# Exploring a minibinder for an ArsR family regulator

The target is an ArsR family transcriptional regulator from Nonomuraea.

Target sequence: MTERAPECCTPLGSATITDAEAASTAELFKALAHPQRVKILNLLAVNGAAMCVLDIATTLELPQPNASHHLKLLSRAGLLTRQQCGTWAYYGLNHEVLERLSAVTAVTRPAAALGA

Starting minibinder: GEEEEAAEEFESAFVSIVYKAQREIKELGGDVDLFRETAREASKDHMRRGAPPSKRSLRALFEEILKVLGEKDPELYRVLERVYREAANQ

The predicted pose of the binder on its target:
Amino acid sequence: MTERAPECCTPLGSATITDAEAASTAELFKALAHPQRVKILNLLAVNGAAMCVLDIATTLELPQPNASHHLKLLSRAGLLTRQQCGTWAYYGLNHEVLERLSAVTAVTRPAAALGA
Amino acid sequence: GEEEEAAEEFESAFVSIVYKAQREIKELGGDVDLFRETAREASKDHMRRGAPPSKRSLRALFEEILKVLGEKDPELYRVLERVYREAANQ
Repeated sequence: MTERAPECCTPLGSATITDAEAASTAELFKALAHPQRVKILNLLAVNGAAMCVLDIATTLELPQPNASHHLKLLSRAGLLTRQQCGTWAYYGLNHEVLERLSAVTAVTRPAAALGA
Repeated sequence: GEEEEAAEEFESAFVSIVYKAQREIKELGGDVDLFRETAREASKDHMRRGAPPSKRSLRALFEEILKVLGEKDPELYRVLERVYREAANQ
């Protein structure tokens, strides 16, 4: 049988969350837990297309080691896609992962008790 | 492999020099937008040509940027030329 880690991200409102599902969700949030990584995601979202390290580093005024580190970390976590185009690495948003992450916090408010 | 490592080294060297030059241009009150756009356009042209990630290709890329800056903004030319020259001497 297939031994796959559960897909991120099981909604918080789910009846039960397994240890594996909780770990997968936590790992993804941990990748977001840095201001510069949030700004990288914002830049890619506003740009609407993949960007190379040069564009990201110069726009956000990040030293090359910092930009490279954050991009690799975000890509390994699944938040970014990476494609090598000749000499240049291009990074884009992984929209499927972001959509699943967005769904995690969509906890439904309890309906008010209905009076007659 | 060796090709991916060479590409990473090329990209790292290019981005590091451009970042340093951009930072100094900003500190001098220079035209950061013109500098960044010029570097970006040259890197796209380099990619389109399929130029290999070699020291010769890196030098040619900076010489291309310097040529454009020399025509548009001599202050940006001087900053980039000095930053590039200092990095190449190491």

Every structure and outcome here is computed, and none has been measured in a binding experiment.

## 1. What does F10Q/M47F do?

The binder's F10 rests against target T87 and W88, and its M47 against W88 and Y90. With both replaced, predicted affinity falls sharply. No reliable pose emerges, so the cause is uncertain: glutamine may cover W88 poorly, or a rigid ring may not fit where methionine does.

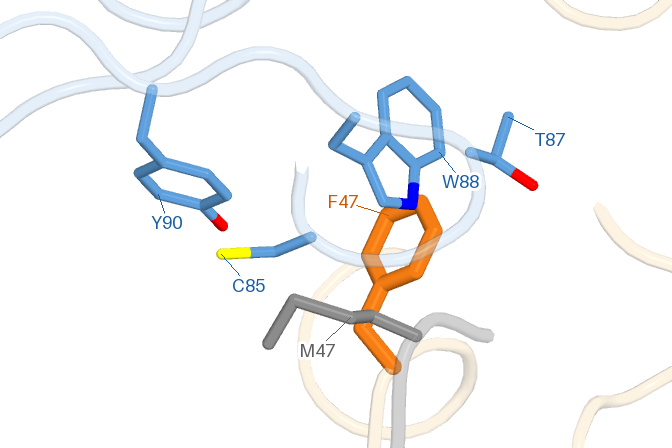
M47F overlaid on the earlier pose near T87, W88 and Y90, with the old side chain gray, the new one orange and target residues blue. Only one of the repeated predictions is pictured each time, with dashes for its possible hydrogen bonds; the discussion ignores those that don't recur across predictions.

## 2. How does F14I/Y19F compare?

Binder F14 touches target L54 and W88, while Y19 lies along E61, L62 and P63. The design ranks about level with the start, which stays in place. F19 keeps the tyrosine's contacts, suggesting the hydroxyl is dispensable. I14 touches only W88, and binder F10 loses its contacts, at no apparent net cost.

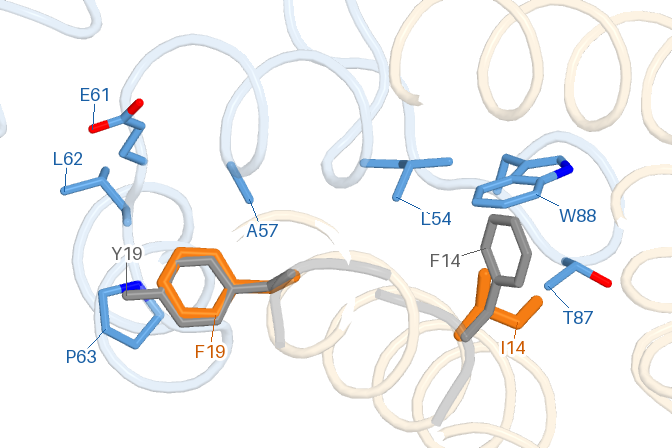
F14I and Y19F with target L54, E61, L62, P63 and W88.

## 3. What happens with A7M/E11R?

Binder A7 touches target T87. E11 lies against V53 and W88 and hydrogen-bonds to the A89 backbone. This design is a much poorer predicted binder, with no dependable pose. Arginine cannot accept a hydrogen bond as glutamate does, a plausible cause, though methionine's bulk could also matter.

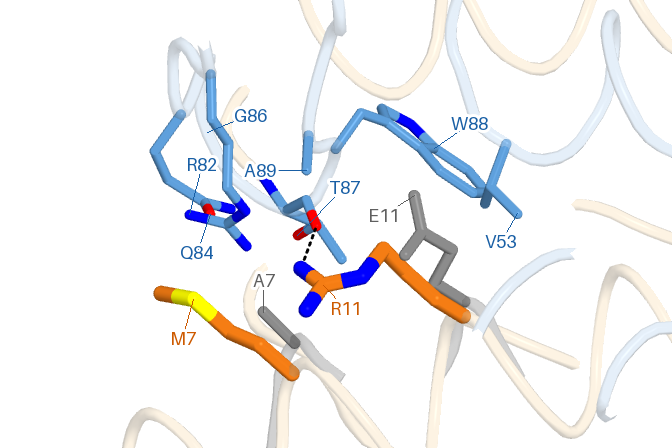
A7M and E11R near target V53, T87, W88 and A89.

## 4. Where does M47Q/F62I lead?

Binder M47 sits against target W88 and Y90, whereas F62, in helix 3, has no lasting target contact. Predicted affinity rises, making this the best design so far. Q47 still touches W88 and adds a hydrogen bond to Y90, so a slim chain with a polar tip seems to suit this spot. I62 stays off the target but could contribute through the fold.

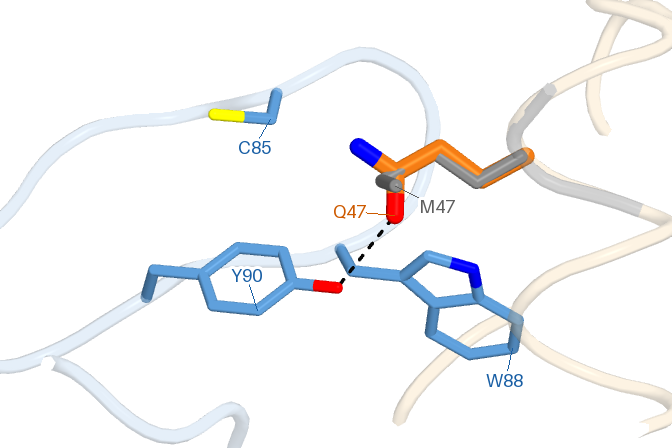
M47Q beside target C85, W88 and Y90.

## 5. How does the complex respond to V15A/A39Y?

Binder V15 nestles among target V53, L54 and Q64, and A39 just grazes L54. The pair is predicted to destabilize the complex severely. The pose is too uncertain to read, but alanine may leave a hydrophobic gap, and tyrosine may crowd L54.

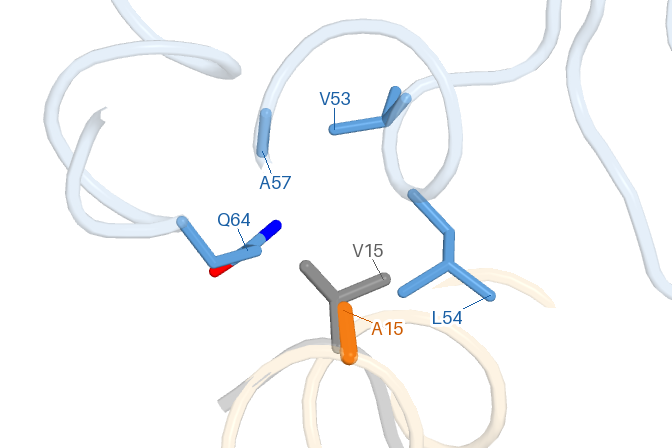
V15A near target V53, L54 and Q64.

## 6. What comes of F14W/Y19K?

These replacements change the binder rings that meet target L54 and W88 (F14) and the loop from E61 to P63 (Y19). The design ranks far lower and has no trustworthy pose. Tryptophan may be too large, or lysine's charge may be a poor match for L62 and P63.

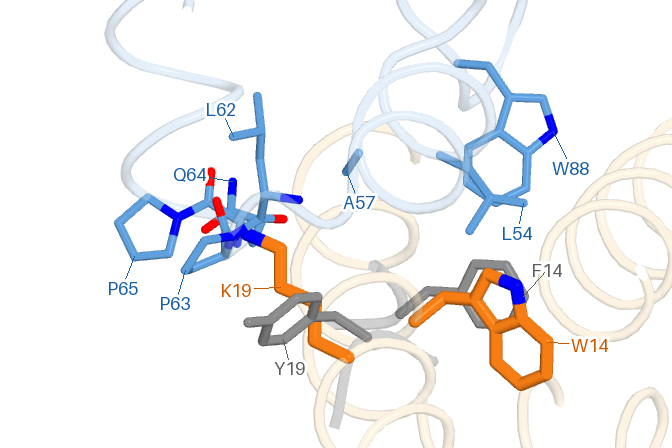
F14W and Y19K overlaid on the earlier pose near target L54, L62, P63 and W88.

## 7. What is the effect of E4K/F14H?

Binder E4 forms a salt bridge with target R82, and F14 contacts L54 and W88. Predicted affinity drops steeply. Without a convincing pose, chemistry offers only guesses: lysine could repel R82, and histidine brings polarity to a hydrophobic patch.

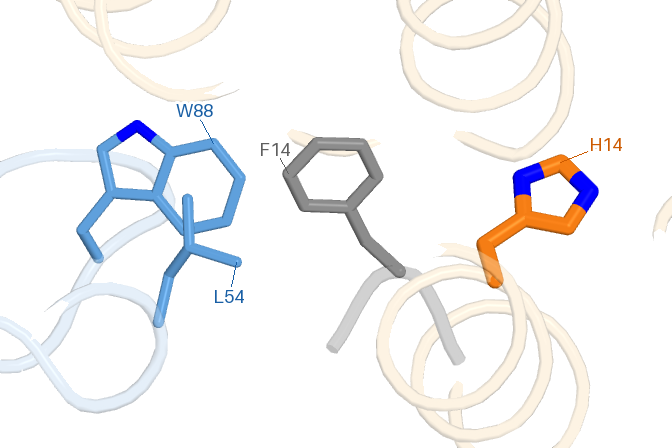
F14H overlaid on the earlier pose beside target L54 and W88.

## 8. How does E11R/S16A fare?

Binder E11 touches target V53 and W88 and bonds to the A89 backbone, while S16 brushes Q64. The result is a far poorer predicted binder. A16 still only brushes Q64. R11 trades the A89 hydrogen bond for one to the T87 backbone and puts its positive charge near R82, while binder V15 loses V53. Both designs with E11R fare badly, which points toward the arginine without isolating it.

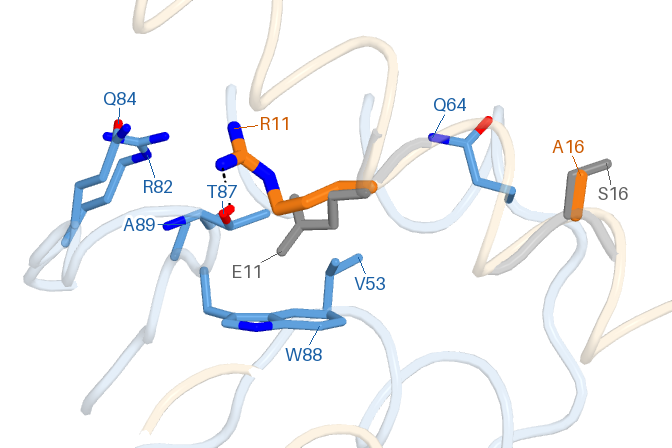
E11R and S16A with target Q64, R82, T87, W88 and A89.

## 9. What about R78E/N89A?

Binder R78 and N89 belong to helix 4, and neither has a steady partner on the target. Predicted affinity is essentially unchanged, and the pair is not kept. The new residues also stay off the interface, probably explaining why even a charge reversal matters so little.

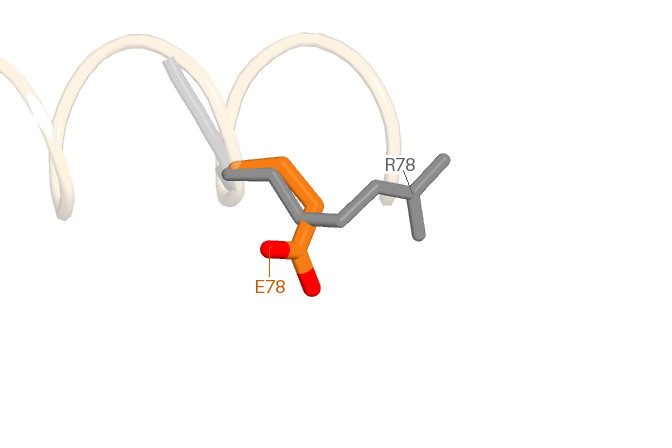
R78E, with no target residue near enough to draw.

## 10. What follows from A7F/S16L?

Binder A7 meets target T87, and S16 sits at the fringe of Q64. The design ranks well below the best design so far, by a large margin. Yet F7 reaches G86 and T87, L16 presses against Q64, and binder H46 gains contact with T87. These added contacts do not explain the loss.

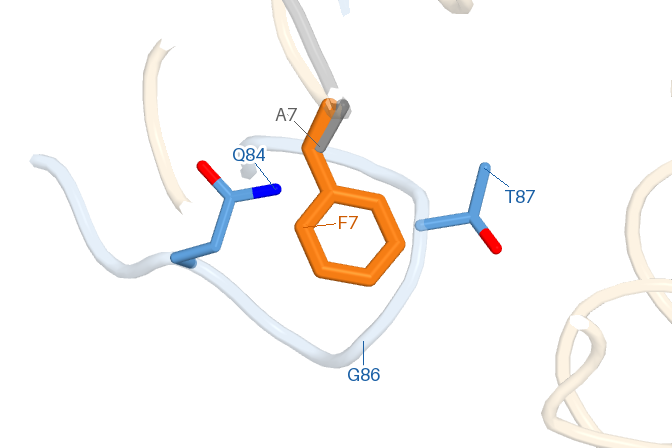
A7F near target Q84, G86 and T87.

## 11. What does S12A/D45E bring?

Binder S12 hydrogen-bonds to target Q64, while D45 makes no sustained contact. The replacements are predicted to stabilize the complex, and this becomes the best design so far. A12 now rests against Q64, E45 stays clear of the target, and binder H46 gains a hydrogen bond to T87. Both new residues favor helices more than the old ones, which may outweigh the lost serine bond.

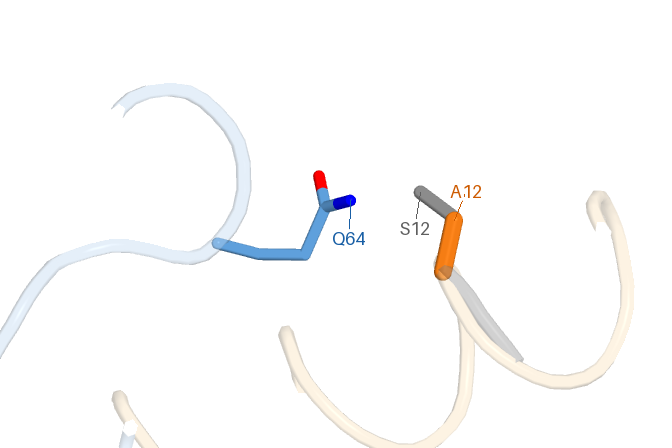
S12A next to target Q64.

## 12. How does E2A/Q47Y turn out?

Binder E2 has no regular target contact, whereas Q47 touches W88 and hydrogen-bonds to Y90. Predicted affinity falls. A2 remains off the target, and Y47 lies against C85, G86 and W88 without the Y90 bond. Binder H46 also loses its bond to T87. Together with design 1, this hints that rings fit poorly at position 47.

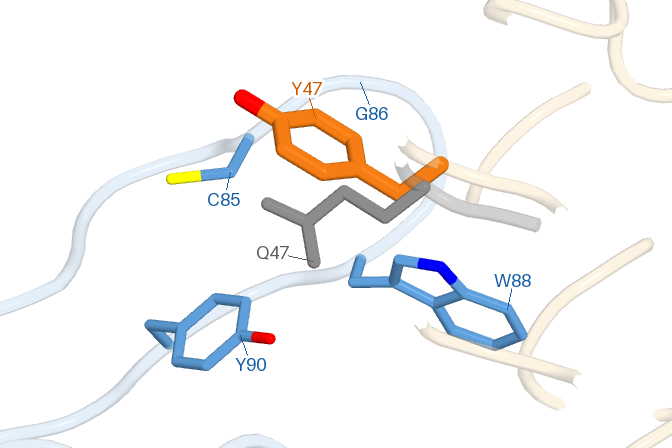
Q47Y among target C85, G86, W88 and Y90.

## 13. What changes with E11L/H46F?

Binder E11 bonds to the target's A89 backbone and touches V53 and W88. H46 bonds to T87 and also touches W88. The complex is predicted to be greatly destabilized. L11 retains only W88, F46 has no steady contact, and the backbone of binder S43 loses its bond to W88. Nonpolar side chains cannot supply hydrogen bonds, which this region appears to need.

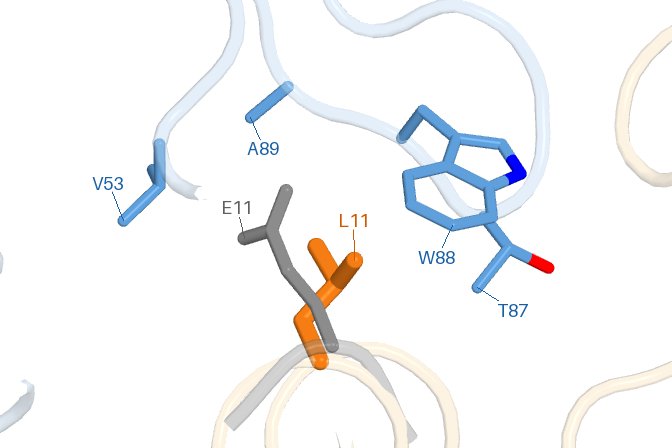
E11L near target V53, T87, W88 and A89.

## 14. Where does E4D/Y19Q rank?

Binder E4 pairs with target R82, and Y19 covers E61, L62 and P63. This design ranks far lower. D4 loses the salt bridge, perhaps because it is shorter. Q19 touches P63 and hydrogen-bonds to the backbones of A57, L62 and Q64, while binder A12 leaves Q64. The new bonds may not repay the cost of stripping water from a polar group.

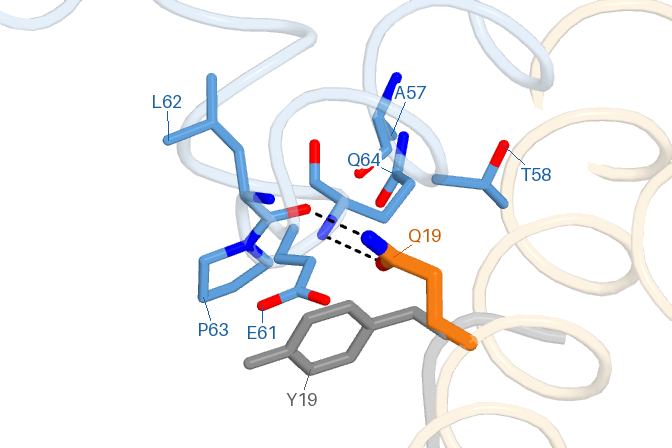
Y19Q with target A57, L62, P63 and Q64.

## 15. What does A7M/E8Q do?

Binder A7 contacts target T87, and E8 here forms a salt bridge with R82. Predicted affinity holds about steady, so the best design so far stands. M7 reaches Q84, and Q8 only skims R82. That bridge seems expendable, unless the two effects cancel. The tolerance for methionine also casts more suspicion on E11R in design 3.

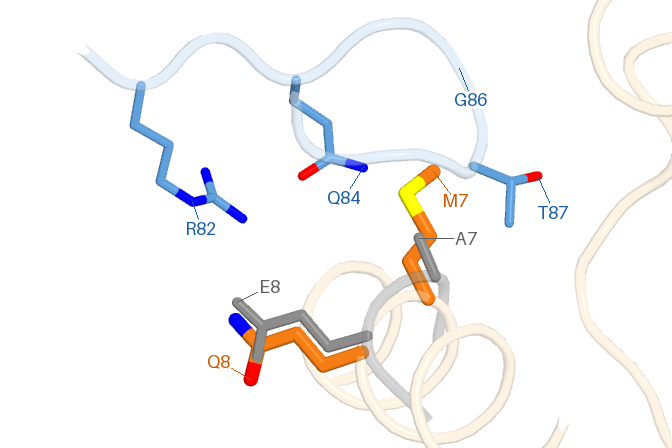
A7M and E8Q near target R82, Q84 and T87.

## 16. How does A12L/F14L compare?

Binder A12 sits against target Q64, and F14 against L54 and W88. The design is a much poorer predicted binder. Both leucines keep those partners, but binder E11 loses W88 and its A89 bond, and the S43 backbone loses its bond to W88. Since isoleucine is tolerated at 14 in design 2, extra bulk at 12 may be shifting the helix.

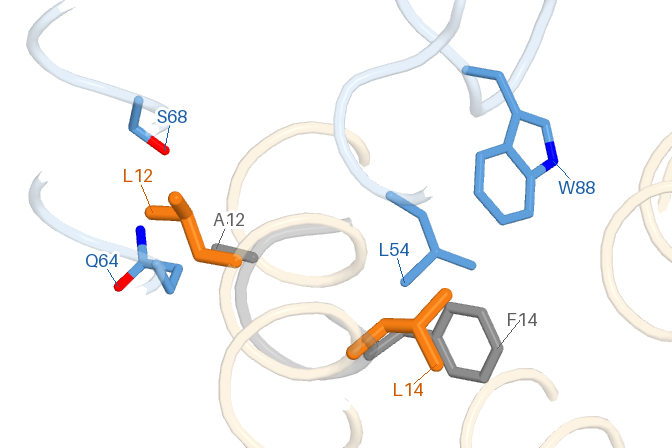
A12L and F14L with target L54, Q64 and W88.

## 17. What happens with Y19V/S43M?

Binder Y19 lies along target E61, L62 and P63, while S43 touches W88 and bonds to it through its backbone. Predicted affinity rises, and this is now the best design so far. V19 contacts A57, and M43 spans C52, L54 and W88. Binder S16 settles against Q64 and R36 bonds to the T58 backbone, though H46 loses its T87 bond. Methionine plausibly fills hydrophobic space that serine leaves open, but neither replacement is tested alone.

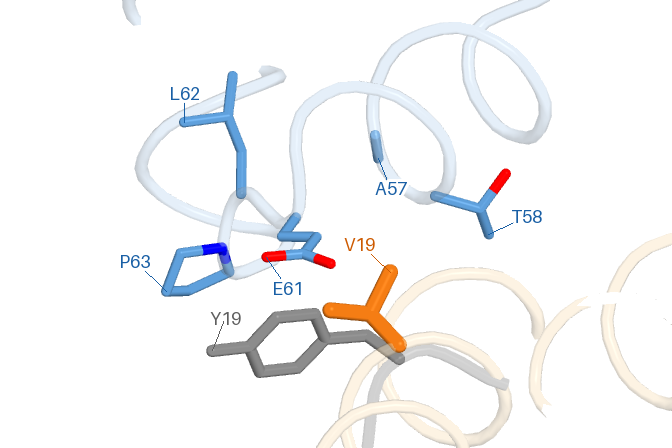
Y19V near target A57, E61, L62 and P63.

## 18. What is the effect of A7S/R36S?

Binder A7 touches target T87, and R36 lies against T58 and bonds to its backbone. The design ranks far lower. S7 keeps T87, but S36 loses the target. The binder also loses the salt bridge from E8 to K72 and the packing of K26 on E61 and R40 on D55. Arginine's reach may help hold this side of the interface together.

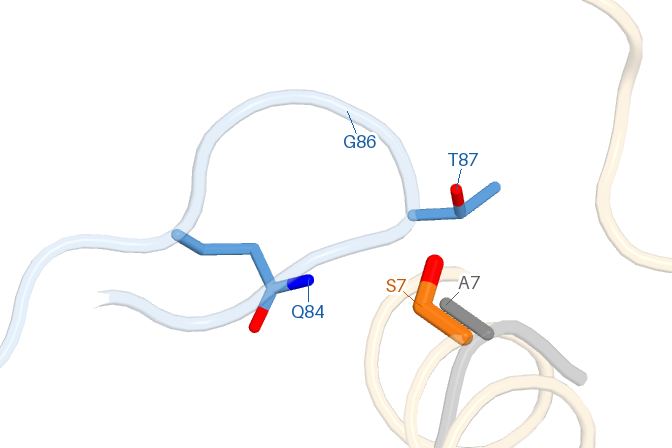
A7S beside target Q84, G86 and T87.

## 19. What comes of V18Y/R40N?

Binder V18 touches target L54, and R40 forms a salt bridge with D55. Predicted affinity falls a long way. Y18 reaches L54 and T58, but N40 loses the target, and binder A12, F14 and V15 lose Q64, L54 and V53, respectively. Tyrosine may wedge helix 1 away, while the short, neutral asparagine cannot replace the salt bridge.

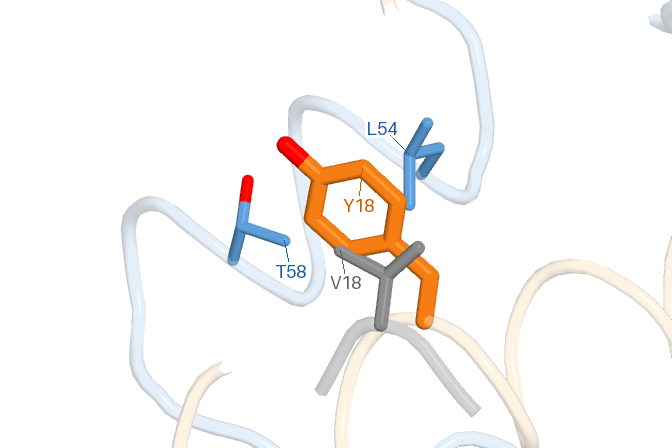
V18Y with target L54 and T58.

## What does this target want?

Design 17 is the best overall. It carries S12A/Y19V/S43M/D45E/M47Q/F62I and is a far better predicted binder than the start, with a confidently modelled interface.

Final sequence: GEEEEAAEEFEAAFVSIVVKAQREIKELGGDVDLFRETAREAMKEHQRRGAPPSKRSLRALIEEILKVLGEKDPELYRVLERVYREAANQ

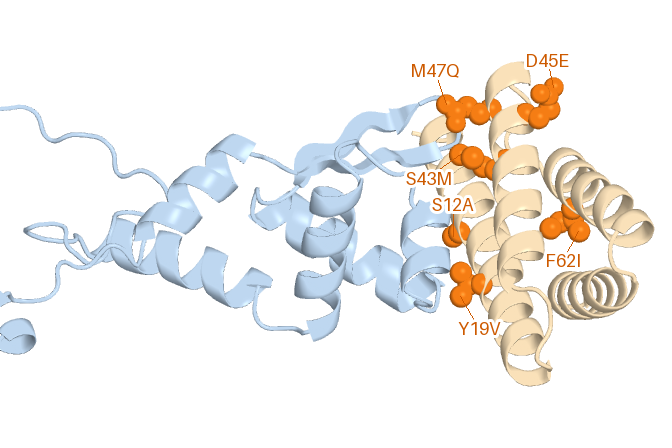
The final complex, with the target pale blue, the binder pale orange and side chains that differ from the start shown as orange spheres.

The predictions favor hydrophobic cover for target V53, L54 and W88, supplied by binder F10, F14, V15, V18, M43 and L61. They also favor a small residue at binder position 12, facing Q64, and a nonpolar or aromatic one at 19, where valine meets A57.

Around that core, the preferred binder residues are polar: E11 for the target's A89 backbone, H46 for W88, Q47 for Y90, and the long arginines R36 and R40 for T58 and D55. Binder helix 4 appears to matter little at the positions tried.

Because replacements come in pairs, the cautions are inferences. The predictions argue against positive charge at 11, rings at 47, added bulk at 12 or 18, lysine or glutamine at 19, and shortening either interface arginine. They favor side chains that fit while preserving their neighbors' contacts.